On this target, the binder covers a patch where helix meets strand. The helical side offers greasy residues with polar and charged ones among them. A loop rich in proline leads away from it into a strand whose backbone can pair with a strand of the binder. The target is an ABM domain-containing protein from bacteria, and the binder is a minibinder of 93 residues. The structures and outcomes below are all computed, not measured, so whether any of these designs really binds is unknown.

Target sequence: MTGNASANAPVQVLLAGRTASLIRLTCKPGLRPALLDVLNNYLDRLGEEPGTELFTLSIDPDNDDLVWMYEVFANEDAQREHMQAPAVGEMLSLMQELLDGPPAVLRMMPLRLSLQETVLSDEFEL

Starting design, the first working design: DDDLELEGLSVEVEKFDSGGVEIYLIKVTAKIKGTDSTISVEFIVLKKNLKEGETTKFVVYYPSDNDLKIYVFEFTVTNIGAEEFEASIEQVR

Predicted complex (target, then binder):
């Protein structure tokens, strides 16, 4: 390590050709912890979908019934394969009784990812 | 407010089988009246949850300018077939 700061520049990835989805989940009141358990169990299986290249899971800070997800796929075929993945089917089936309405998906064409190298290593203590 | 009004509202449905779970991806598209801009949003509905005559309300947050626009649609299943279904969609806000 050099000096008082990381010597490594952020990883820069041009995402042309990828697809992305922003997903909003609305759960029934009080059931967000159960929904998050379902989602975390799905994420443990993300290795089954190498074409699902990025997946973030967020809770809404102002609405206790909302969960947000942002996903990036290698291409449109990978996005279609995601929709066919057994883990996704299981996740969707388990969440139905927890949701107050269907998942809403907003498709996006991502352009660029910048990621600090420390996030890519075992140094997540930051 | 004709600049914010939608026209050409349409719905397309794509079916997926995800490990034995039958899923419909419902794509709603519309043109923002008076512009070349379109909106496109997708919703995920399991086949086992479809019911003829039932209406589901969808709230859409769509990026526009420096803010998110909120659209509300009602989606009504009108006919359920063996391999597909028919539905209508209506903007209500």
């Amino acid at each position: 390590m050099t000096g008082n700061a990381s010597a490594n520049a952020p990883v820069q990835v041009l995402l042309a050709g990828r697809t992305a989805s922003l997903i909003r989940l609305t759960c029934k009141p009080g059931l967000r912890p159960a929904l998050l358990d379902v989602l975390n169990n799905y994420l443990d299986r993300l290795g089954e979908e190498p074409g699902t290249e990025l997946f973030t899971l967020s809770i809404d800070p102002d609405n206790d019934d909302l969960v947000w997800m942002y996903e990036v796929f290698a291409n449109e075929d990978a996005q279609r394969e995601h929709m066919q993945a057994p883990a996704v089917g299981e996740m969707l089936s388990l969440m139905q009784e927890l949701l107050d309405g269907p998942p809403a998906v907003l498709r996006m064409m991502p352009l660029r990812l910048s990621l600090q190298e420390t996030v890519l290593s075992d140094e997540f203590e930051l | 407010d004709d600049d914010l009004e939608l026209e050409g509202l349409s719905v397309e449905v794509e079916k997926f089988d995800s490990g034995g779970v039958e899923i419909y991806l419902i794509k709603v598209t519309a043109k923002i009246k008076g512009t070349d801009s379109t909106i496109s949003v997708e919703f995920i509905v399991l086949k086992k949850n479809l019911k003829e005559g039932e209406t589901t309300k969808f709230v859409v947050y769509y990026p526009s300018d420096n803010d998110l626009k909120i659209y509300v649609f009602e989606f009504t299943v009108t006919n359920i077939g063996a391999e597909e279904f028919e539905a209508s969609i209506e903007q209500v806000r």

In the starting model, binder Phe16 packs on target Arg80, Met83 and Gln84, while binder Ile23 and Leu46 reach target Leu92. Binder Ile44 covers Met83, Leu92, Pro103 and Val105, and its backbone pairs with that of Pro103. Binder Glu42 pairs with Val105 in the same way and forms a salt bridge with Arg107. Which of these features matter?

Problem: Binder Val21, on strand 2, packs on target Gly89. Substitution V21Q puts a longer, polar side chain there. With this mutant, does the binder become less sticky toward the target, as predicted?

Solution: Yes, far less sticky by prediction, and the working design stays as it was. The model no longer places Gln21 reliably against the target. A likely reason is polarity: glutamine gives up the nonpolar character of valine.

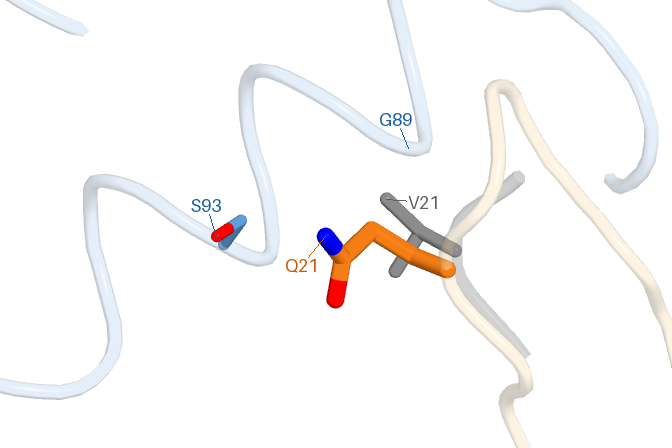
Close-up of V21Q, with the old side chain in gray, the new one in orange and target residues Gly89 and Ser93 in blue. Each close-up shows one of several predicted models, with close polar atoms joined by dashes; a bond that most other predictions lack is treated as absent in the text.

Problem: Binder Tyr61, on strand 4, packs on target Arg24. Substitution Y61E replaces an aromatic ring with a negative charge. Is predicted binding impaired?

Solution: Not at all; it is strongly enhanced in the prediction, and Y61E enters the working design. Yet Glu61 makes no lasting contact with the target, not even with Arg24. The contacts therefore don't explain the gain, and a charge attraction would be a guess.

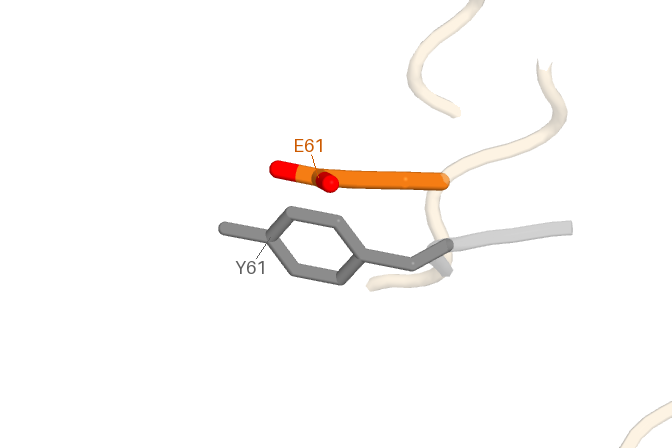
Close-up of Y61E, with the old binder laid onto the new pose and no target residue close enough to be drawn.

Problem: Binder Ser18, on strand 1, packs on target Gln84, and its side chain hydrogen-bonds to the backbone of Met83. Substitution S18Y installs a large aromatic side chain. Is this mutant worth pursuing for predicted binding?

Solution: No, it is predicted to bind far worse, so serine stays. Tyr18 finds no dependable position at the interface. Its size is the likely trouble, since tyrosine is much bulkier than serine.

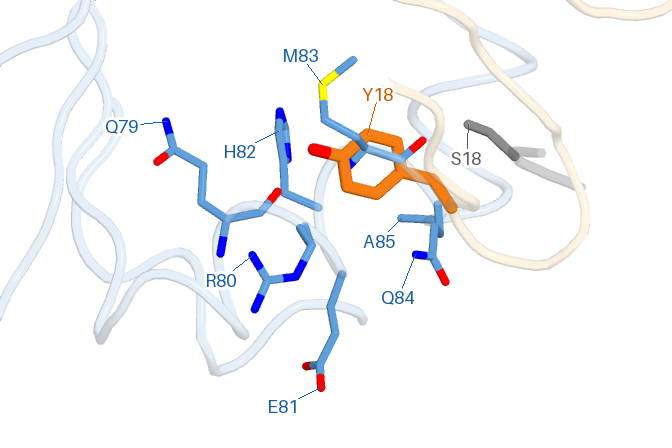
Close-up of S18Y, laid onto the earlier design's pose, with target residues Gln79, Arg80, Glu81, His82, Met83, Gln84 and Ala85.

Problem: Take the same Ser18, with the same contacts to Met83 and Gln84, and try something more modest. Substitution S18V is nonpolar and much smaller than tyrosine. Which direction does the predicted affinity for the target move?

Solution: Downward, and by a large step; the working design is unchanged. Val18 is not placed with confidence either. Valine is still bulkier than serine, so limited room at this position would fit both results.

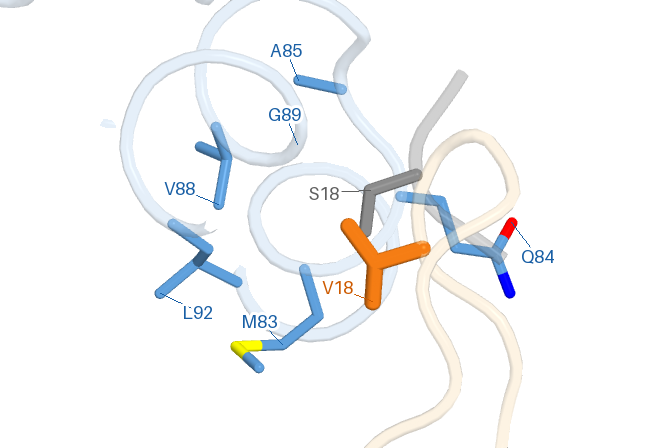
Close-up of S18V, with target residues Met83, Gln84, Ala85, Val88, Gly89 and Leu92.

Problem: Binder Phe16, on strand 1, now packs on target Arg80 and Met83. Substitution F16K trades its ring for a flexible, positively charged chain. Does the binder become less sticky toward the target in the prediction?

Solution: Yes, much less sticky as modelled, and phenylalanine is kept. The model gives Lys16 no trustworthy placement. The likely reason is that lysine loses the aromatic surface and brings a positive charge toward Arg80, which is positive too.

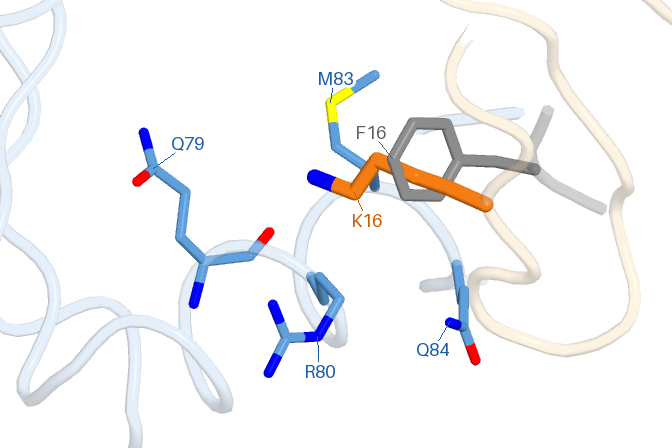
Close-up of F16K, laid onto the earlier design's pose, with target residues Gln79, Arg80, Met83 and Gln84.

Problem: Binder Gly19 sits in the loop after strand 1, with only marginal contact to target Gln84 and Pro86. Substitution G19R gives it a long, charged side chain. Is predicted binding impaired?

Solution: Yes, plainly impaired in the prediction, and glycine remains. This happens even though Arg19 packs on Pro86 and forms a salt bridge with Glu90. Next door, the side chain of Ser18 drops its hydrogen bond to the backbone of Met83 and takes up others to the backbones of Ala85 and Gly89. Perhaps the bulky arginine disturbs its neighbor; the new contacts alone would not suggest a loss.

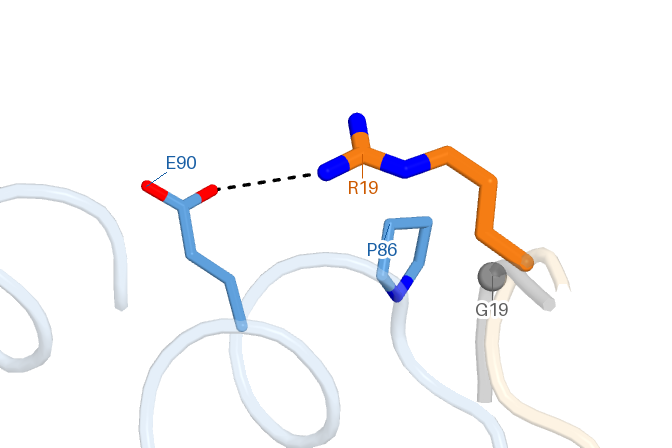
Close-up of G19R, with target residues Pro86 and Glu90.

Problem: Now three substitutions at once: F16R, L46S and N49S. In the working design, binder Phe16 packs on target Arg80 and Met83, Leu46 packs on Leu92 and Gln96, and Asn49 hydrogen-bonds to Gln96. Is this mutant worth pursuing for predicted binding?

Solution: No, it is predicted to bind far worse, and nothing is carried forward. None of the three new residues settles credibly. Arg16 repeats the loss of the ring and the positive charge of the lysine mutant, so it probably contributes, but the shares of Ser46 and Ser49 can't be separated.

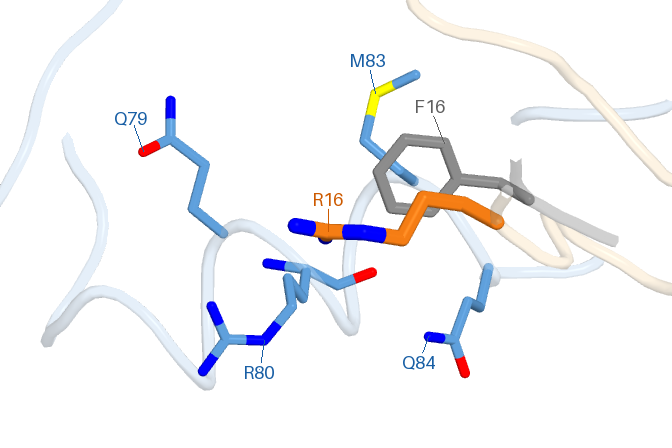
Close-up of F16R, laid onto the earlier design's pose, with target residues Gln79, Arg80, Met83 and Gln84.

Problem: Next, a reshuffle of greasy side chains: I23L, I44V and L46F. Binder Ile23 packs on target Leu92; Ile44 packs on Leu92, Pro103 and Val105 and pairs with the backbone of Pro103; Leu46 packs on Leu92 and Gln96. Which direction does the predicted affinity move?

Solution: Downward, steeply, so all three original residues stay. The model is unsure where any of the replacements sits. All remain nonpolar, so lost greasiness is an unlikely cause; altered size is more plausible, though no single substitution can be blamed.

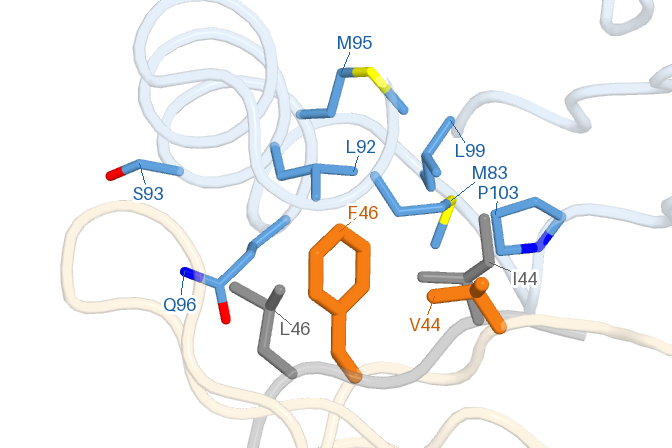
Close-up of I44V and L46F, with target residues Met83, Leu92, Ser93, Met95, Gln96, Leu99 and Pro103.

Problem: Binder Glu14, on strand 1, forms a salt bridge with target Arg107 in the working design. Substitution E14R reverses its charge. Does the binder become less sticky toward the target in the prediction?

Solution: No, about equally sticky as modelled, and the working design keeps Glu14. Arg14 now lies close to Arg107, like charge near like charge, which would normally be unfavorable. The contacts don't show what compensates, but the salt bridge seems dispensable here.

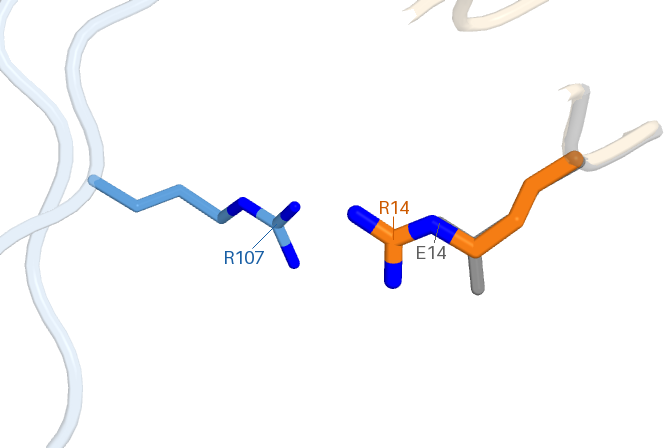
Close-up of E14R, with target residue Arg107.

Problem: Return to binder Ser18, packed on target Gln84 and hydrogen-bonded through its side chain to the backbone of Met83. Substitution S18I brings in a branched, nonpolar side chain. Is predicted binding impaired?

Solution: Yes, severely impaired in the prediction; serine stays. Ile18 has no pose to rely on. Like tyrosine and valine, isoleucine is larger than serine, so bulk remains the simplest inference.

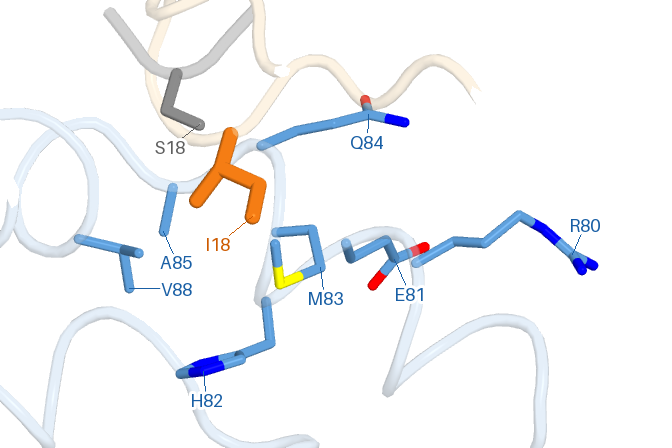
Close-up of S18I, laid onto the earlier design's pose, with target residues Arg80, Glu81, His82, Met83, Gln84, Ala85 and Val88.

Problem: Another trio: F16P, N49S and F58M. Binder Phe16 packs on target Arg80 and Met83, Asn49 hydrogen-bonds to Gln96, and Phe58, on strand 4, packs on Pro102 and Ala104. Is this mutant worth pursuing for predicted binding?

Solution: No, it is predicted to bind far worse, and the working design stands. The interface around all three replacements is left uncertain. Two aromatic rings disappear together, which may well matter, but the trio doesn't reveal which change costs most.

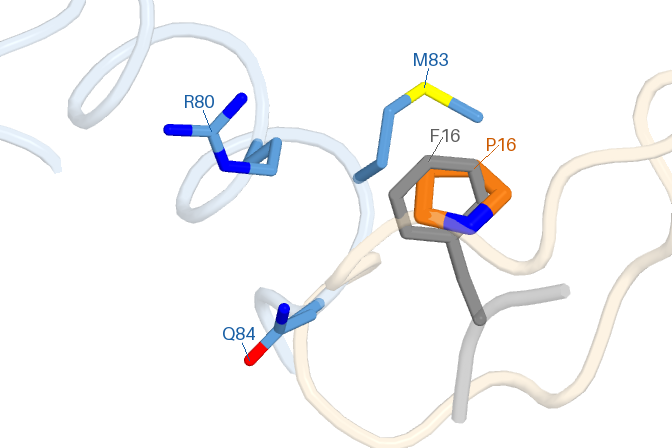
Close-up of F16P, laid onto the earlier design's pose, with target residues Arg80, Met83 and Gln84.

Problem: Binder Ile44, on strand 3, packs on target Leu92, Pro103 and Val105, with its backbone paired to Pro103. Substitution I44L moves the branch point of a side chain of the same size. Which direction does the predicted affinity move?

Solution: Nowhere much; it roughly stays put in the prediction, and isoleucine is retained. Leu44 still packs on Leu92 and Pro103 and keeps the backbone pairing, though it loses Val105. Equal size and greasiness probably make the exchange tolerable.

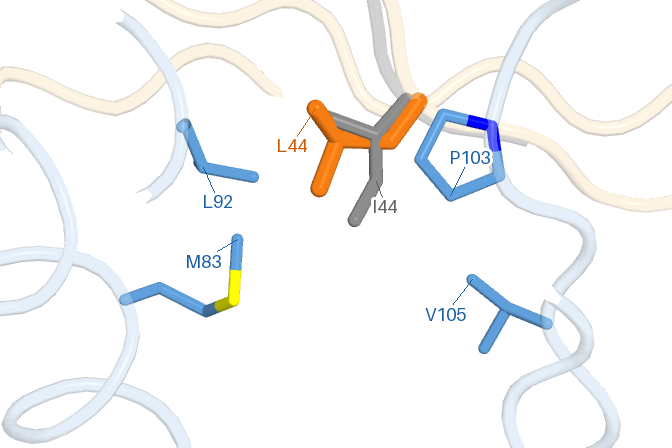
Close-up of I44L, with target residues Met83, Leu92, Pro103 and Val105.

Problem: Consider F43Y, N49H and F58W together. Binder Phe43 packs on target Pro102, Asn49 hydrogen-bonds to Gln96, and Phe58 packs on Pro102 and Ala104. Does the binder become less sticky toward the target in the prediction?

Solution: Yes, plainly less sticky as modelled, and none of the three is kept. Tyr43 actually spreads over Pro102, Pro103 and Ala104, while His49 keeps its hydrogen bond to Gln96 and packs on it. Trp58, however, holds no stable contact. Tryptophan may be too large for that spot, but the substitutions were not tested apart.

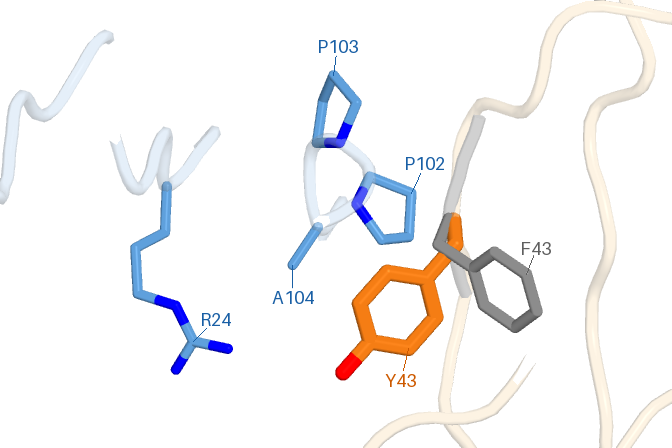
Close-up of F43Y, with target residues Arg24, Pro102, Pro103 and Ala104.

Problem: Now S18A, L46Q and K47P. Binder Ser18 packs on target Gln84 and hydrogen-bonds to the backbone of Met83; Leu46 packs on Leu92 and Gln96; Lys47 has no steady contact. Is predicted binding impaired?

Solution: Not at all; it is plainly enhanced in the prediction, and all three substitutions join Y61E in the working design. Ala18 still packs on Gln84, Gln46 keeps both of leucine's partners, and Pro47 only grazes Gln96. Elsewhere Val21 gains Ser93, Val45 gains Pro102, and the backbone of Lys48 hydrogen-bonds to Gln96, while Glu14 loses its salt bridge with Arg107. Alanine's small size fits the pattern at position 18, but the credit can't be divided.

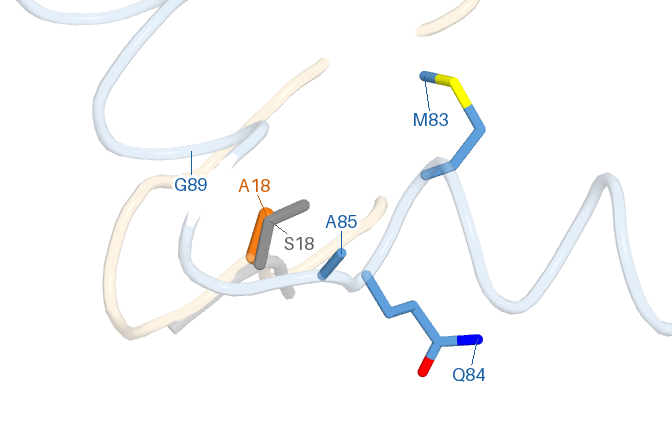
Close-up of S18A, with target residues Met83, Gln84, Ala85 and Gly89.

Problem: Three larger side chains come next: V41Y, F43W and N49Q. Binder Val41 lies at the margin of target Ala104, Val105 and Leu106; Phe43 packs on Ala104; Asn49 packs on Gly101 and Pro102. Is this mutant worth pursuing for predicted binding?

Solution: No, it is predicted to bind far worse, and the working design is untouched. Tyr41 and Trp43 both pack on Ala104, and Gln46 gains hydrogen bonds to Gln96 and to the backbone of Leu92. Against that, Gln49 has only slight contact, and Leu50 no longer packs on Pro102. Added bulk may be at fault, but the contacts don't account for so large a drop.

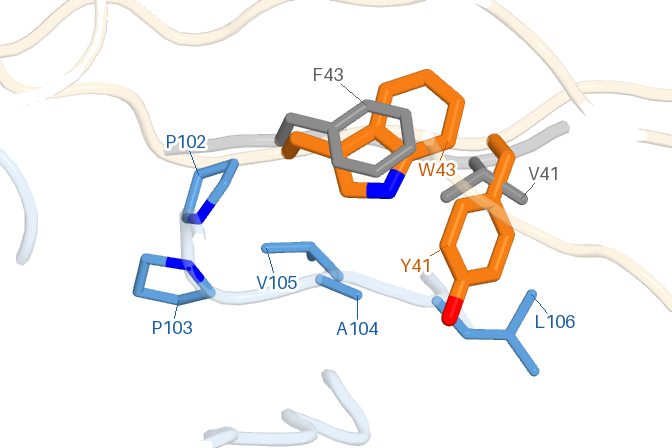
Close-up of V41Y and F43W, with target residues Pro102, Pro103, Ala104, Val105 and Leu106.

Problem: Take F16Y, E42S and V60I. Binder Phe16 packs on target Arg80, Met83 and Gln84; Glu42 has its salt bridge with Arg107 and its backbone pairing with Val105; Val60 just reaches Leu106. Which direction does the predicted affinity move?

Solution: Nowhere clear; it stays about level in the prediction, and none of the three is adopted. Tyr16 still packs on Met83 and Gln84, Ser42 keeps the backbone pairing but loses the salt bridge, and Ile60 changes little. Tyrosine's retained ring probably helps, although effects within the trio could cancel.

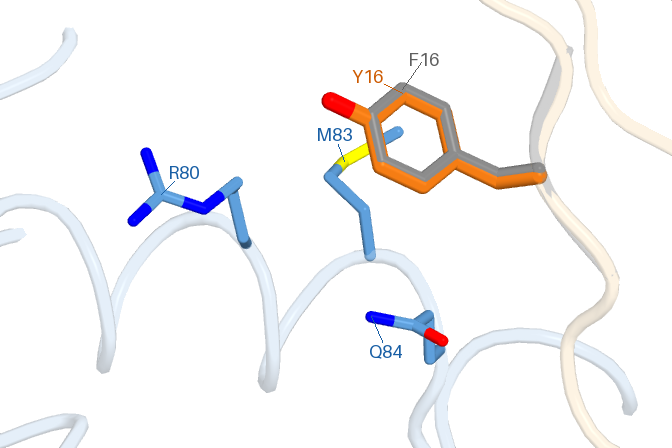
Close-up of F16Y, with target residues Arg80, Met83 and Gln84.

Problem: Finally, Q46T, V59E and E61Y, the last restoring the original tyrosine. Binder Gln46 packs on target Leu92 and Gln96, while Val59 and Glu61 have no steady contact. Does the binder become less sticky toward the target in the prediction?

Solution: No, it becomes plainly stickier as modelled, and all three are carried forward. Thr46 hydrogen-bonds to Gln96, whereas Glu59 and Tyr61 stay clear of lasting contact. Val41 gains Leu106 and Phe43 gains Pro102, though Val21 loses Ser93 and the backbone of Lys48 loses its hydrogen bond to Gln96. A polar threonine suits polar Gln96, but its share of the gain is unknown.

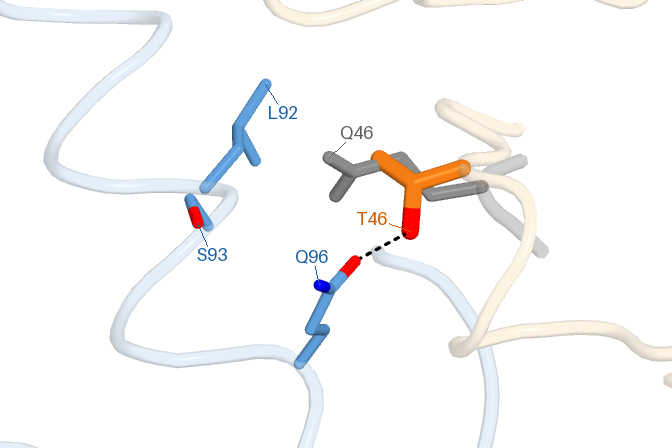
Close-up of Q46T, with target residues Leu92, Ser93 and Gln96.

This last mutant is the overall best, predicted to be far better than the starting design. It differs from the start by S18A, L46T, K47P and V59E.

Final design: DDDLELEGLSVEVEKFDAGGVEIYLIKVTAKIKGTDSTISVEFIVTPKNLKEGETTKFEVYYPSDNDLKIYVFEFTVTNIGAEEFEASIEQVR

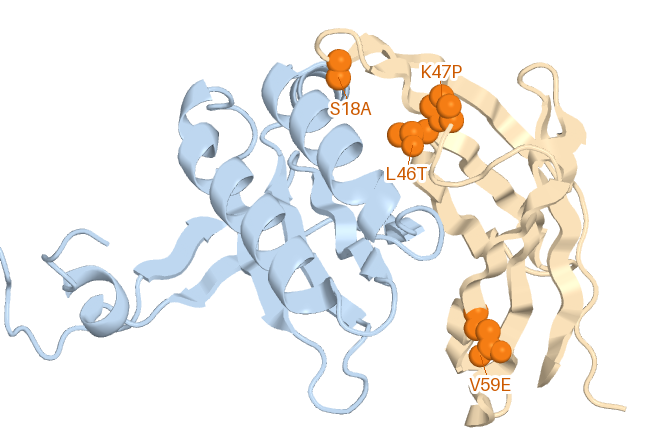
The whole final complex, with the target in pale blue, the binder in pale orange and the side chains that differ from the start as orange spheres.

So what does this target want from a binder? On strand 1, the predictions favor an aromatic residue at position 16, against Met83 and Gln84: phenylalanine serves, tyrosine is tolerated in company, and lysine fails alone. At position 18 they favor a small residue. Serine and alanine both appear in good designs, while valine, isoleucine and tyrosine each fail alone. Glycine is preferred to arginine at 19.

Facing the helix, position 21 favors valine over polar glutamine, and position 44 accepts isoleucine or leucine against Leu92 and Pro103. Position 46 can be polar near Gln96, as glutamine and threonine show within improved groups. Near Pro102 and Ala104, phenylalanine at 43 and 58 is the safer choice, and asparagine at 49 is worth keeping, though their replacements were only tried in groups.

Salt bridges to the target's arginines look less decisive: reversing Glu14 costs little, and losing Glu42's charge is tolerated within a trio. Position 61 remains a puzzle, since glutamate helps early and tyrosine returns later in a better group. Above all, the predictions advise against bulk at 18, positive charge at 16 and the assumption that an added contact means a better binder.